Client: The site on this Geminicoccus nucleotidyltransferase family protein mixes greasy side chains with charged ones, across helices, strands and loops. How does a nanobody cover the former without stranding the latter away from water?

The target: MHPFIEAKLPEIKGLCRRYGVARLELFGSGARDDFDPGRSDVDLLVEFGISPAGMALTERHFGLLSELEACLGCRVDLIARRAIRNRRFLPAIQADLHCLHEAPGHNKLLTPDG

The starting nanobody: QVQLVESGGGSVQAGGSLRLSCAASGNIDELAQMGWFRQGPGKEREGVASIITRRGNTYYTDSVKGRFTISQDNAKNTIYLQMNSLKPEDTAMYFCAGGLSTIRNFGIEGLYNYWGRGTQVTVSS

Predicted complex (target, then binder):
Amino acid sequence: MHPFIEAKLPEIKGLCRRYGVARLELFGSGARDDFDPGRSDVDLLVEFGISPAGMALTERHFGLLSELEACLGCRVDLIARRAIRNRRFLPAIQADLHCLHEAPGHNKLLTPDG
Amino acid sequence: QVQLVESGGGSVQAGGSLRLSCAASGNIDELAQMGWFRQGPGKEREGVASIITRRGNTYYTDSVKGRFTISQDNAKNTIYLQMNSLKPEDTAMYFCAGGLSTIRNFGIEGLYNYWGRGTQVTVSS
Repeated sequence: MHPFIEAKLPEIKGLCRRYGVARLELFGSGARDDFDPGRSDVDLLVEFGISPAGMALTERHFGLLSELEACLGCRVDLIARRAIRNRRFLPAIQADLHCLHEAPGHNKLLTPDG
Repeated sequence: QVQLVESGGGSVQAGGSLRLSCAASGNIDELAQMGWFRQGPGKEREGVASIITRRGNTYYTDSVKGRFTISQDNAKNTIYLQMNSLKPEDTAMYFCAGGLSTIRNFGIEGLYNYWGRGTQVTVSS
């Protein structure tokens, strides 16, 4: 994870809590050494959890997107985990994935290997 | 669930113009990005143009820049593709697609959940 992104983690985590994000993961150049804060986009994979106050998914998506761009000062690609249908997409980025936020209890359904 | 219905395809001479429409219905509040893909004979399907619905940002593949324009009419939940200066290599089945993500690399098919049936565009020399 590039130090520029790491320096913003506290703010990113606050935004994740506000929009009910269950998991936010970084991939692409921001997860690698070739990230350039002046030129690169930040690529994020989002999984939403319980909706805060009944907010619609697109309201959460665009609200989170806007605040992440303001926080990072970069353009952000925000990919919804639930929308991925291409079986090759996740394996192609798996080596680059870095978890920026995970809500309490989100991962316990994945832990028992059952 | 979202349904996407394309219209406006047809045959035209090289140098001509066509306007494609894609009407969206159903749970359209889910859509964050819409776009057009095309598949020519014997070719893989490729992204052509996209628009981020709530922001209006547009993206184009290089081969259509300056010739094609994507736009939207939010009141009708419809996107359009204005195709000018058409070339025989633009001959393809054109598909409307809708996705829940916002990405600049709009040509990744696996990020789109909803697809129209396609409309044929044929450009003769």

Consultant: It begins with CDR1 and CDR2 against the helix bearing target Thr58 and Phe62, and CDR3 along the strand around target Ile79. Numbering is sequential along each chain, not an antibody scheme. Every structure and binding effect here is a computed estimate, presumably reasonable but never measured.

Client: Is Leu100 to Lys, in CDR3, an upgrade over the starting design for binding?

Consultant: No, it's a large predicted downgrade. Leu100 rests against target Ala83, and with Lys the nanobody has no reliable placement. A positive charge probably suits this spot poorly, with target Arg82 nearby.

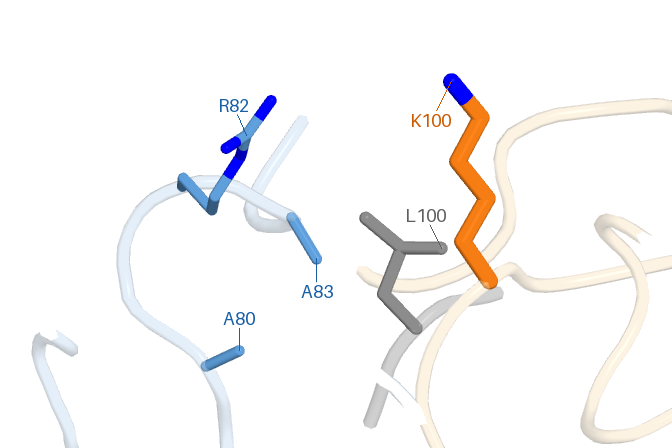
Leu100 to Lys near target Ala80, Arg82 and Ala83, with the old side chain gray, the new one orange and target residues blue. Each close-up shows one of several predicted models, with close polar atoms joined by dashes; the text counts only contacts that most of the models share.

Client: True or false: Arg54 to Ile, in CDR2, would cost the binder some of its binding.

Consultant: True, much of the predicted binding is lost. Arg54 hydrogen-bonds to target Thr58 and lies against it and Phe62. Ile is shorter and has no polar tip, and the variant's pose is uncertain.

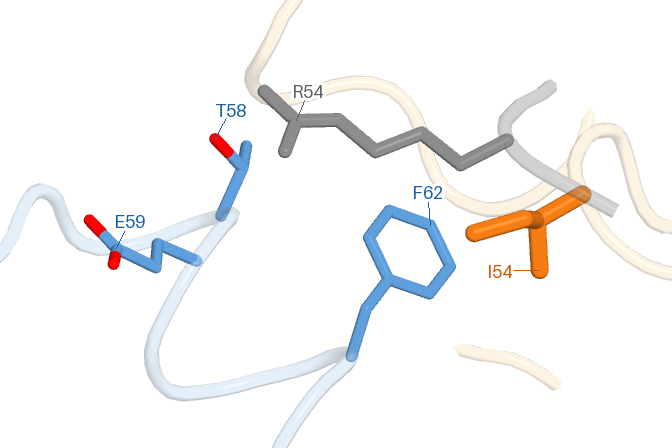
Arg54 to Ile beside target Thr58, Glu59 and Phe62.

Client: Is the interaction likely to be reinforced by Arg55 to Ala, also in CDR2?

Consultant: No, likely undermined badly. Arg55 covers target Phe62 and Leu65, hydrogen-bonds to Ser66 and forms a salt bridge with Glu69. A methyl group can do little of that, and no trustworthy complex emerges.

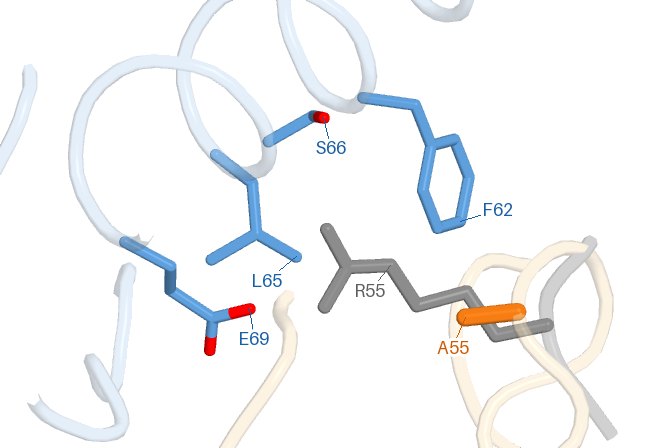
Arg55 to Ala beside target Phe62, Leu65, Ser66 and Glu69.

Client: Does Arg54 to Asn improve on the running best?

Consultant: No, it's a steep downgrade in predicted binding, with no dependable pose. Asn can hydrogen-bond, but like Ile it may lack the reach that Arg has toward target Thr58 and Phe62.

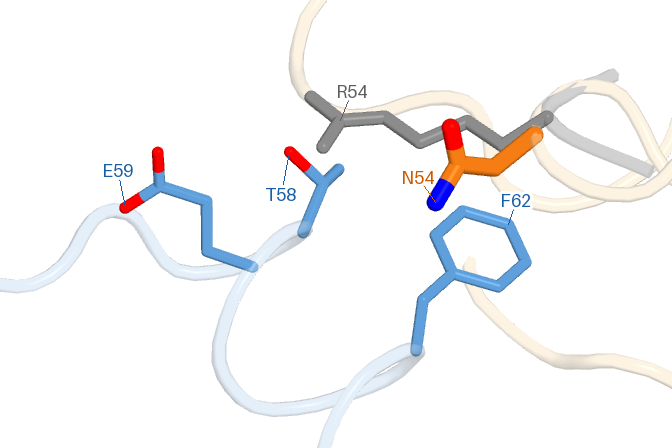
Arg54 to Asn beside target Thr58, Glu59 and Phe62.

Client: True or false: Gly110 to Glu, in CDR3, would cost some binding.

Consultant: False; it gains predicted binding and joins the running best. Gly110 makes a backbone hydrogen bond with target Arg85, whereas Glu110 in this model leans on Asn86. The added side-chain contact may help, as may negative charge near an arginine, though no salt bridge appears.

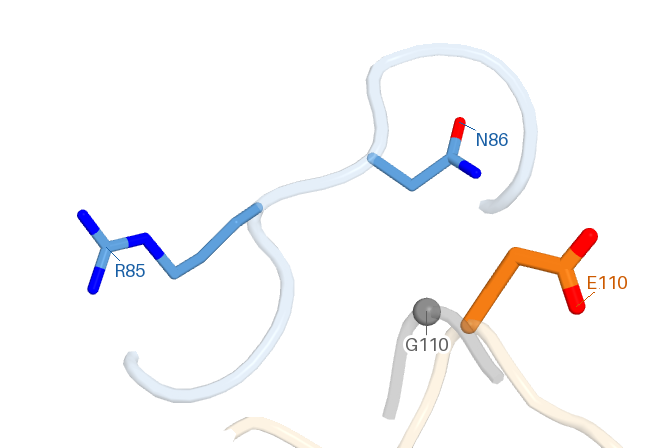
Gly110 to Glu beside target Arg85 and Asn86.

Client: Would Asp29 to Lys and Leu31 to Trp in CDR1, with Arg104 to Glu in CDR3, reinforce the interaction?

Consultant: No, they likely undermine it severely, leaving the pose unresolved. Beforehand, Asp29 has a backbone hydrogen bond to target Thr58, which Leu31 only grazes. Arg104 forms a salt bridge with target Asp41 and a backbone hydrogen bond to Asp77. Glu there would face acids, a plausible problem, but the three substitutions can't be judged separately.

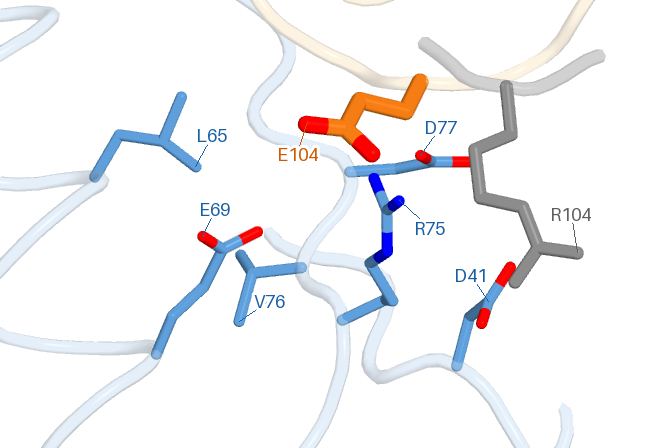
Arg104 to Glu, overlaid on the earlier pose, near target Asp41, Arg75 and Asp77.

Client: Is Arg55 to Tyr, with Ser101 to Ala and Asn113 to Leu in CDR3, an upgrade?

Consultant: Yes, it's a predicted upgrade, and all three carry forward. Tyr55 keeps contact with target Phe62 but gives up Leu65 and the Glu69 salt bridge. Ala101 stays on target Ile79, without Ser's hydrogen bond to the Ala80 backbone. Leu113 still touches target Ala83, bonds to it backbone to backbone, and reaches Arg85. Meanwhile binder Asp29 shifts toward target Ala56 and Leu57. More nonpolar contact may be the benefit, but no single substitution can take the credit.

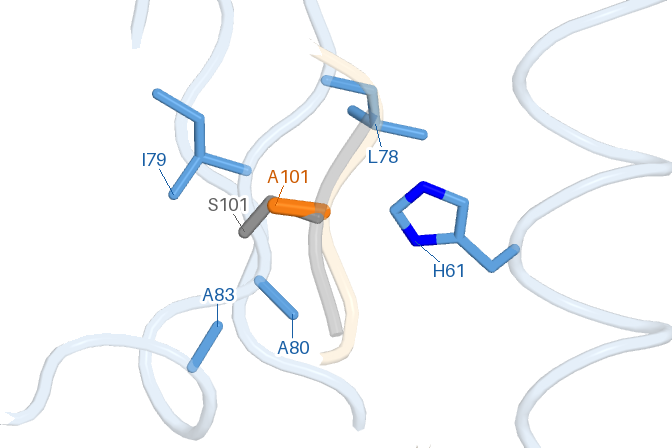
Ser101 to Ala near target Leu78, Ile79 and Ala80.

Client: True or false: Arg54 to Gly would cost some binding.

Consultant: True, the predicted loss is large. Arg54 now lies against target Phe62, while Gly holds no lasting contact. Binder Glu30 also loses a salt bridge with target Arg82, and Leu100 leaves target Phe48 and Thr58, suggesting that Arg54 helps seat the whole nanobody.

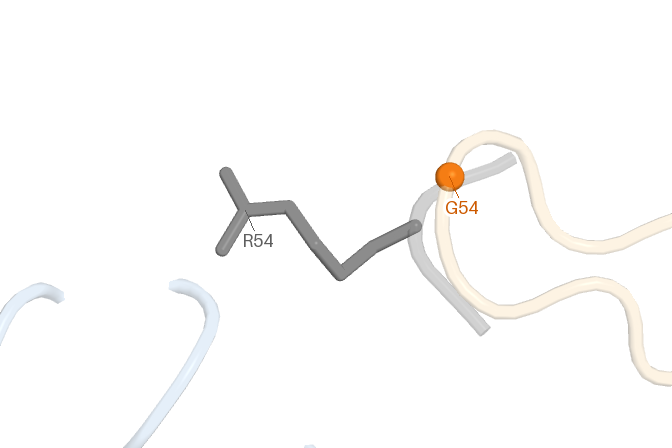
Arg54 to Gly, with the old binder overlaid on the new pose and no target residue close enough to draw.

Client: Is the interaction likely to be reinforced by Leu100 to Val?

Consultant: No, likely undermined heavily. In the running best, Leu100 nestles among target Phe48, Leu57, Thr58, His61, Ala80 and Arg82, with a backbone hydrogen bond to Ala80. Val yields no credible pose, perhaps because it can't reach as deep into that pocket.

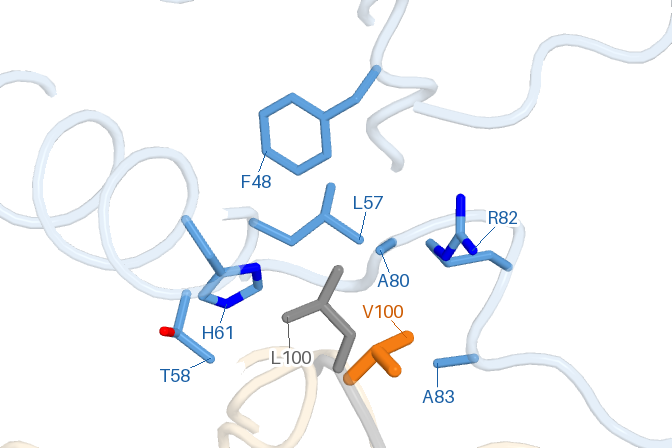
Leu100 to Val, overlaid on the earlier pose, among target Phe48, Leu57, Thr58, His61 and Ala80.

Client: Is Leu100 to Ser an upgrade over the running best?

Consultant: No, it's a major predicted downgrade, and the placement is again unsure. Small, polar Ser would presumably leave the greasy surfaces of target Phe48 and Leu57 uncovered.

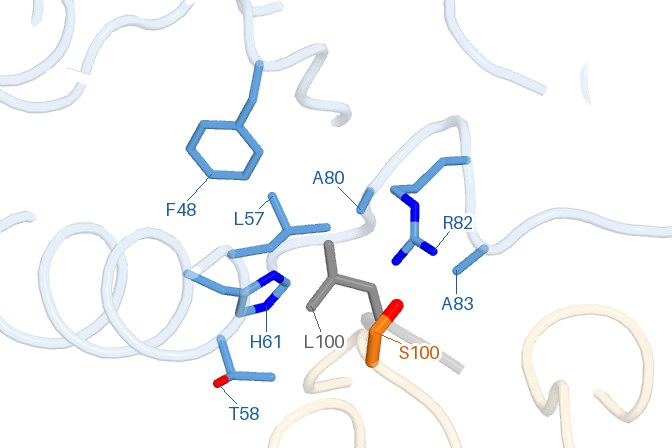
Leu100 to Ser among target Phe48, Leu57, Thr58, His61 and Ala80.

Client: True or false: Asp29 to Thr, Arg54 to Lys and Leu111 to Asn would together cost some binding.

Consultant: True, predicted binding falls sharply, and no clear pose remains. Asp29 hydrogen-bonds to target Thr58 and the backbone there and at Leu57. Arg54 touches target Phe62, and CDR3's Leu111 covers target Ile79 and Phe89. A polar amide seems ill suited to that last patch, but any of the three could be responsible.

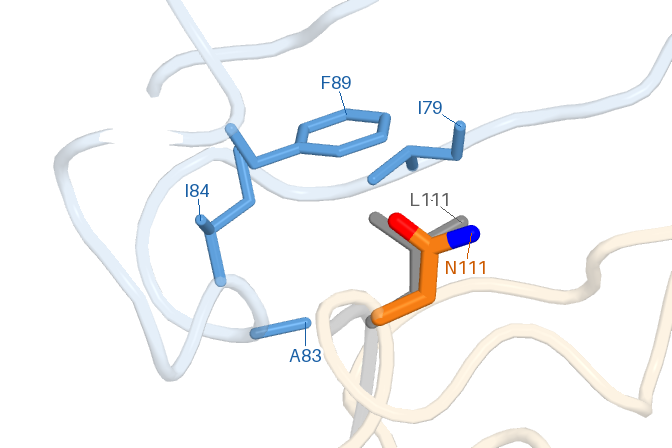
Leu111 to Asn, overlaid on the earlier pose, near target Ile79, Ala83, Ile84 and Phe89.

Client: Is Ile103 to Phe, in CDR3, likely to reinforce the interaction?

Consultant: Yes, likely reinforced, so it enters the running best. Ile103 touches target Asp77 and Ile79; Phe keeps only Asp77, while binder Ala32 gains contact with target His61. The ring may seat the nanobody differently, but the contacts don't really explain the gain.

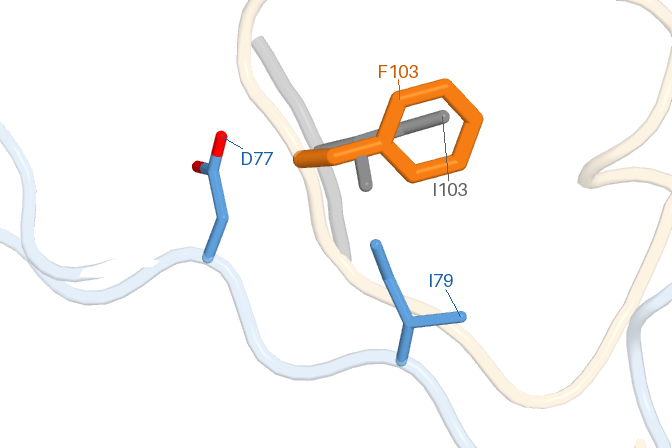
Ile103 to Phe beside target Asp77 and Ile79.

Client: Is Tyr55 to Trp an upgrade?

Consultant: No, it's a sideways move in the prediction, and Tyr stays. Trp keeps the contact with target Phe62 and adds Leu65, yet the larger ring brings no evident benefit.

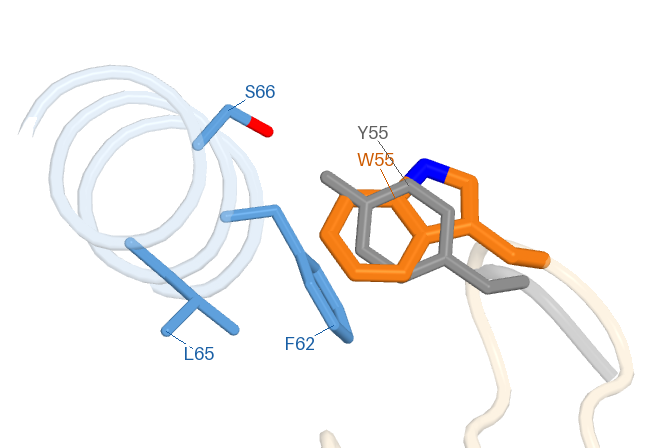
Tyr55 to Trp beside target Phe62, Leu65 and Ser66.

Client: True or false: Asp29 to Gln, Tyr112 to Ala and Leu113 to Tyr would cost some binding.

Consultant: True, a great deal of predicted binding goes, along with any settled pose. Gln may disturb Asp29's hydrogen bonds around target Thr58. Tyr112 only brushes target Ala83 and Arg85, though it could support CDR3's shape, and Leu113 sits against both, where a ring might crowd. This round doesn't isolate the cause.

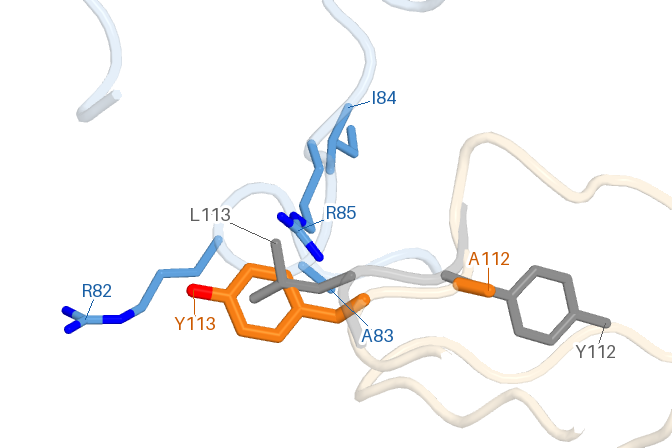
Leu113 to Tyr and Tyr112 to Ala near target Arg82, Ala83, Ile84 and Arg85.

Client: Would Tyr55 to Leu reinforce the interaction?

Consultant: No, it's likely left as is, so Tyr remains. Leu also touches target Phe62. Binder Arg54 regains its hydrogen bond to target Thr58, while Ala32 loses target His61. Since Tyr, Trp and Leu perform alike and Ala fares poorly in the starting design, enough bulk to cover Phe62 seems to matter more than a ring.

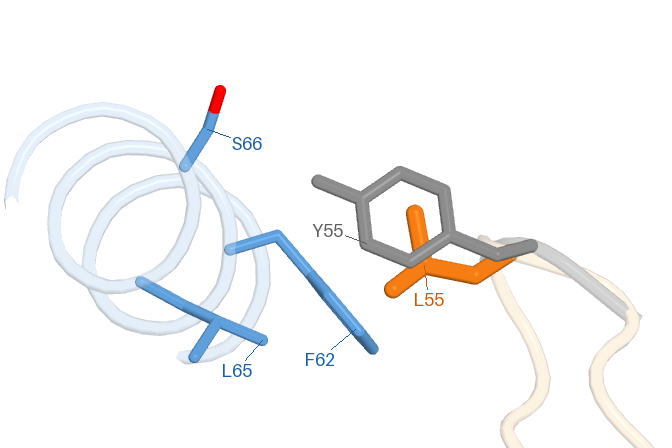
Tyr55 to Leu beside target Phe62, Leu65 and Ser66.

Client: Is Phe103 to His an upgrade over the running best?

Consultant: No, it's a predicted downgrade, even though His touches target Ile79 as well as Asp77. Ile does the same and also trails Phe, so that extra contact is no guide. The larger, nonpolar ring may simply fit better.

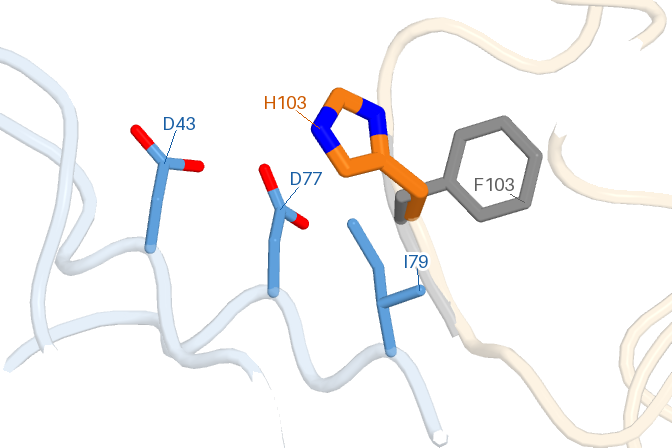
Phe103 to His near target Asp43, Asp77 and Ile79.

Client: True or false: Leu100 to Ile would cost some binding.

Consultant: True, the expected loss is large, with no convincing pose. Ile matches Leu in size and greasiness but branches next to the backbone, as Val does. Together with Lys and Ser, this suggests that the pocket by target Phe48 and His61 selects for shape as well as nonpolar character.

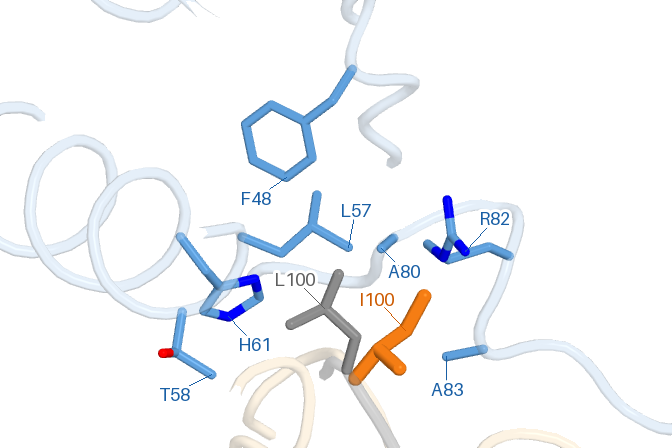
Leu100 to Ile, overlaid on the earlier pose, among target Phe48, Leu57, Thr58, His61 and Ala80.

Client: Is the interaction likely to be reinforced by Glu30 to Gly, in CDR1?

Consultant: No, likely undermined greatly, and the pose becomes doubtful. Glu30 forms a salt bridge with target Arg82. Gly removes that charge and may also loosen the loop.

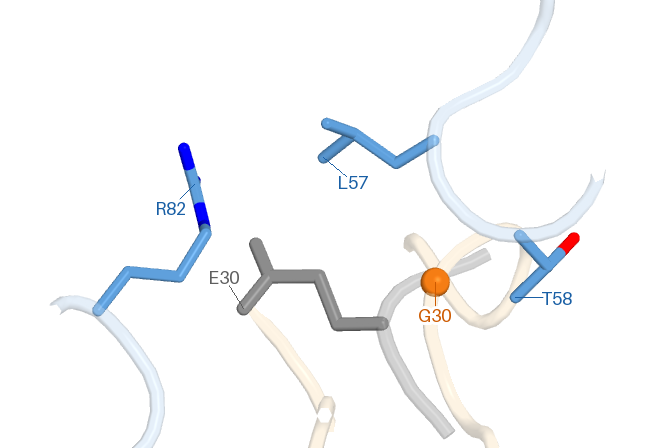
Glu30 to Gly, overlaid on the earlier pose, near target Leu57, Thr58 and Arg82.

Client: Which design comes out best overall?

Consultant: The one carrying Arg55 to Tyr, Ser101 to Ala, Ile103 to Phe, Gly110 to Glu and Asn113 to Leu. Its predicted binding is far better than the start's, and its interface is modelled with confidence.

Its sequence: QVQLVESGGGSVQAGGSLRLSCAASGNIDELAQMGWFRQGPGKEREGVASIITRYGNTYYTDSVKGRFTISQDNAKNTIYLQMNSLKPEDTAMYFCAGGLATFRNFGIEELYLYWGRGTQVTVSS

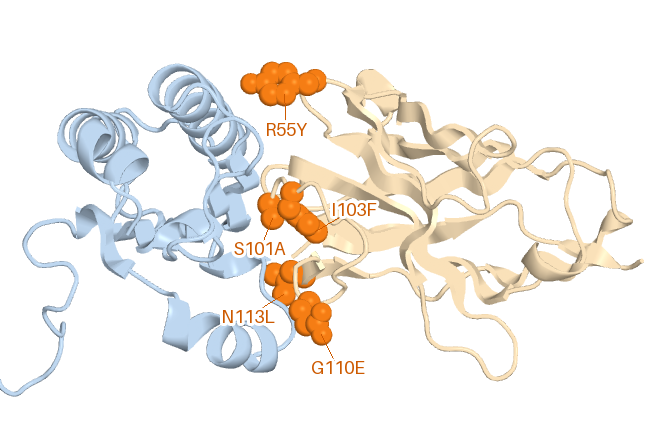
The whole final complex, with the target pale blue, the binder pale orange and the side chains that differ from the start as orange spheres.

Client: So what does this target want from a binder?

Consultant: The predictions favor Leu at binder position 100, filling the pocket by target Phe48, Leu57 and His61. Over target Phe62 they favor Arg54 and a sizeable side chain at 55, where Tyr, Trp and Leu all serve. They also favor Glu30 opposite target Arg82, Phe103 against target Asp77 and Glu110 by target Asn86.

The best model also uses Thr102 to bond with target His61 and the Leu78 backbone, Asp29 at target Thr58, Arg104 at target Asp41, and nonpolar Ala101, Leu111 and Leu113 over target Ile79, Phe89 and Ala83. None of these is varied alone, so their individual importance is less certain.

The predictions argue against charge, small size or branching next to the backbone at 100, shorter side chains at 54, Ala at 55, His at 103 and Gly at 30.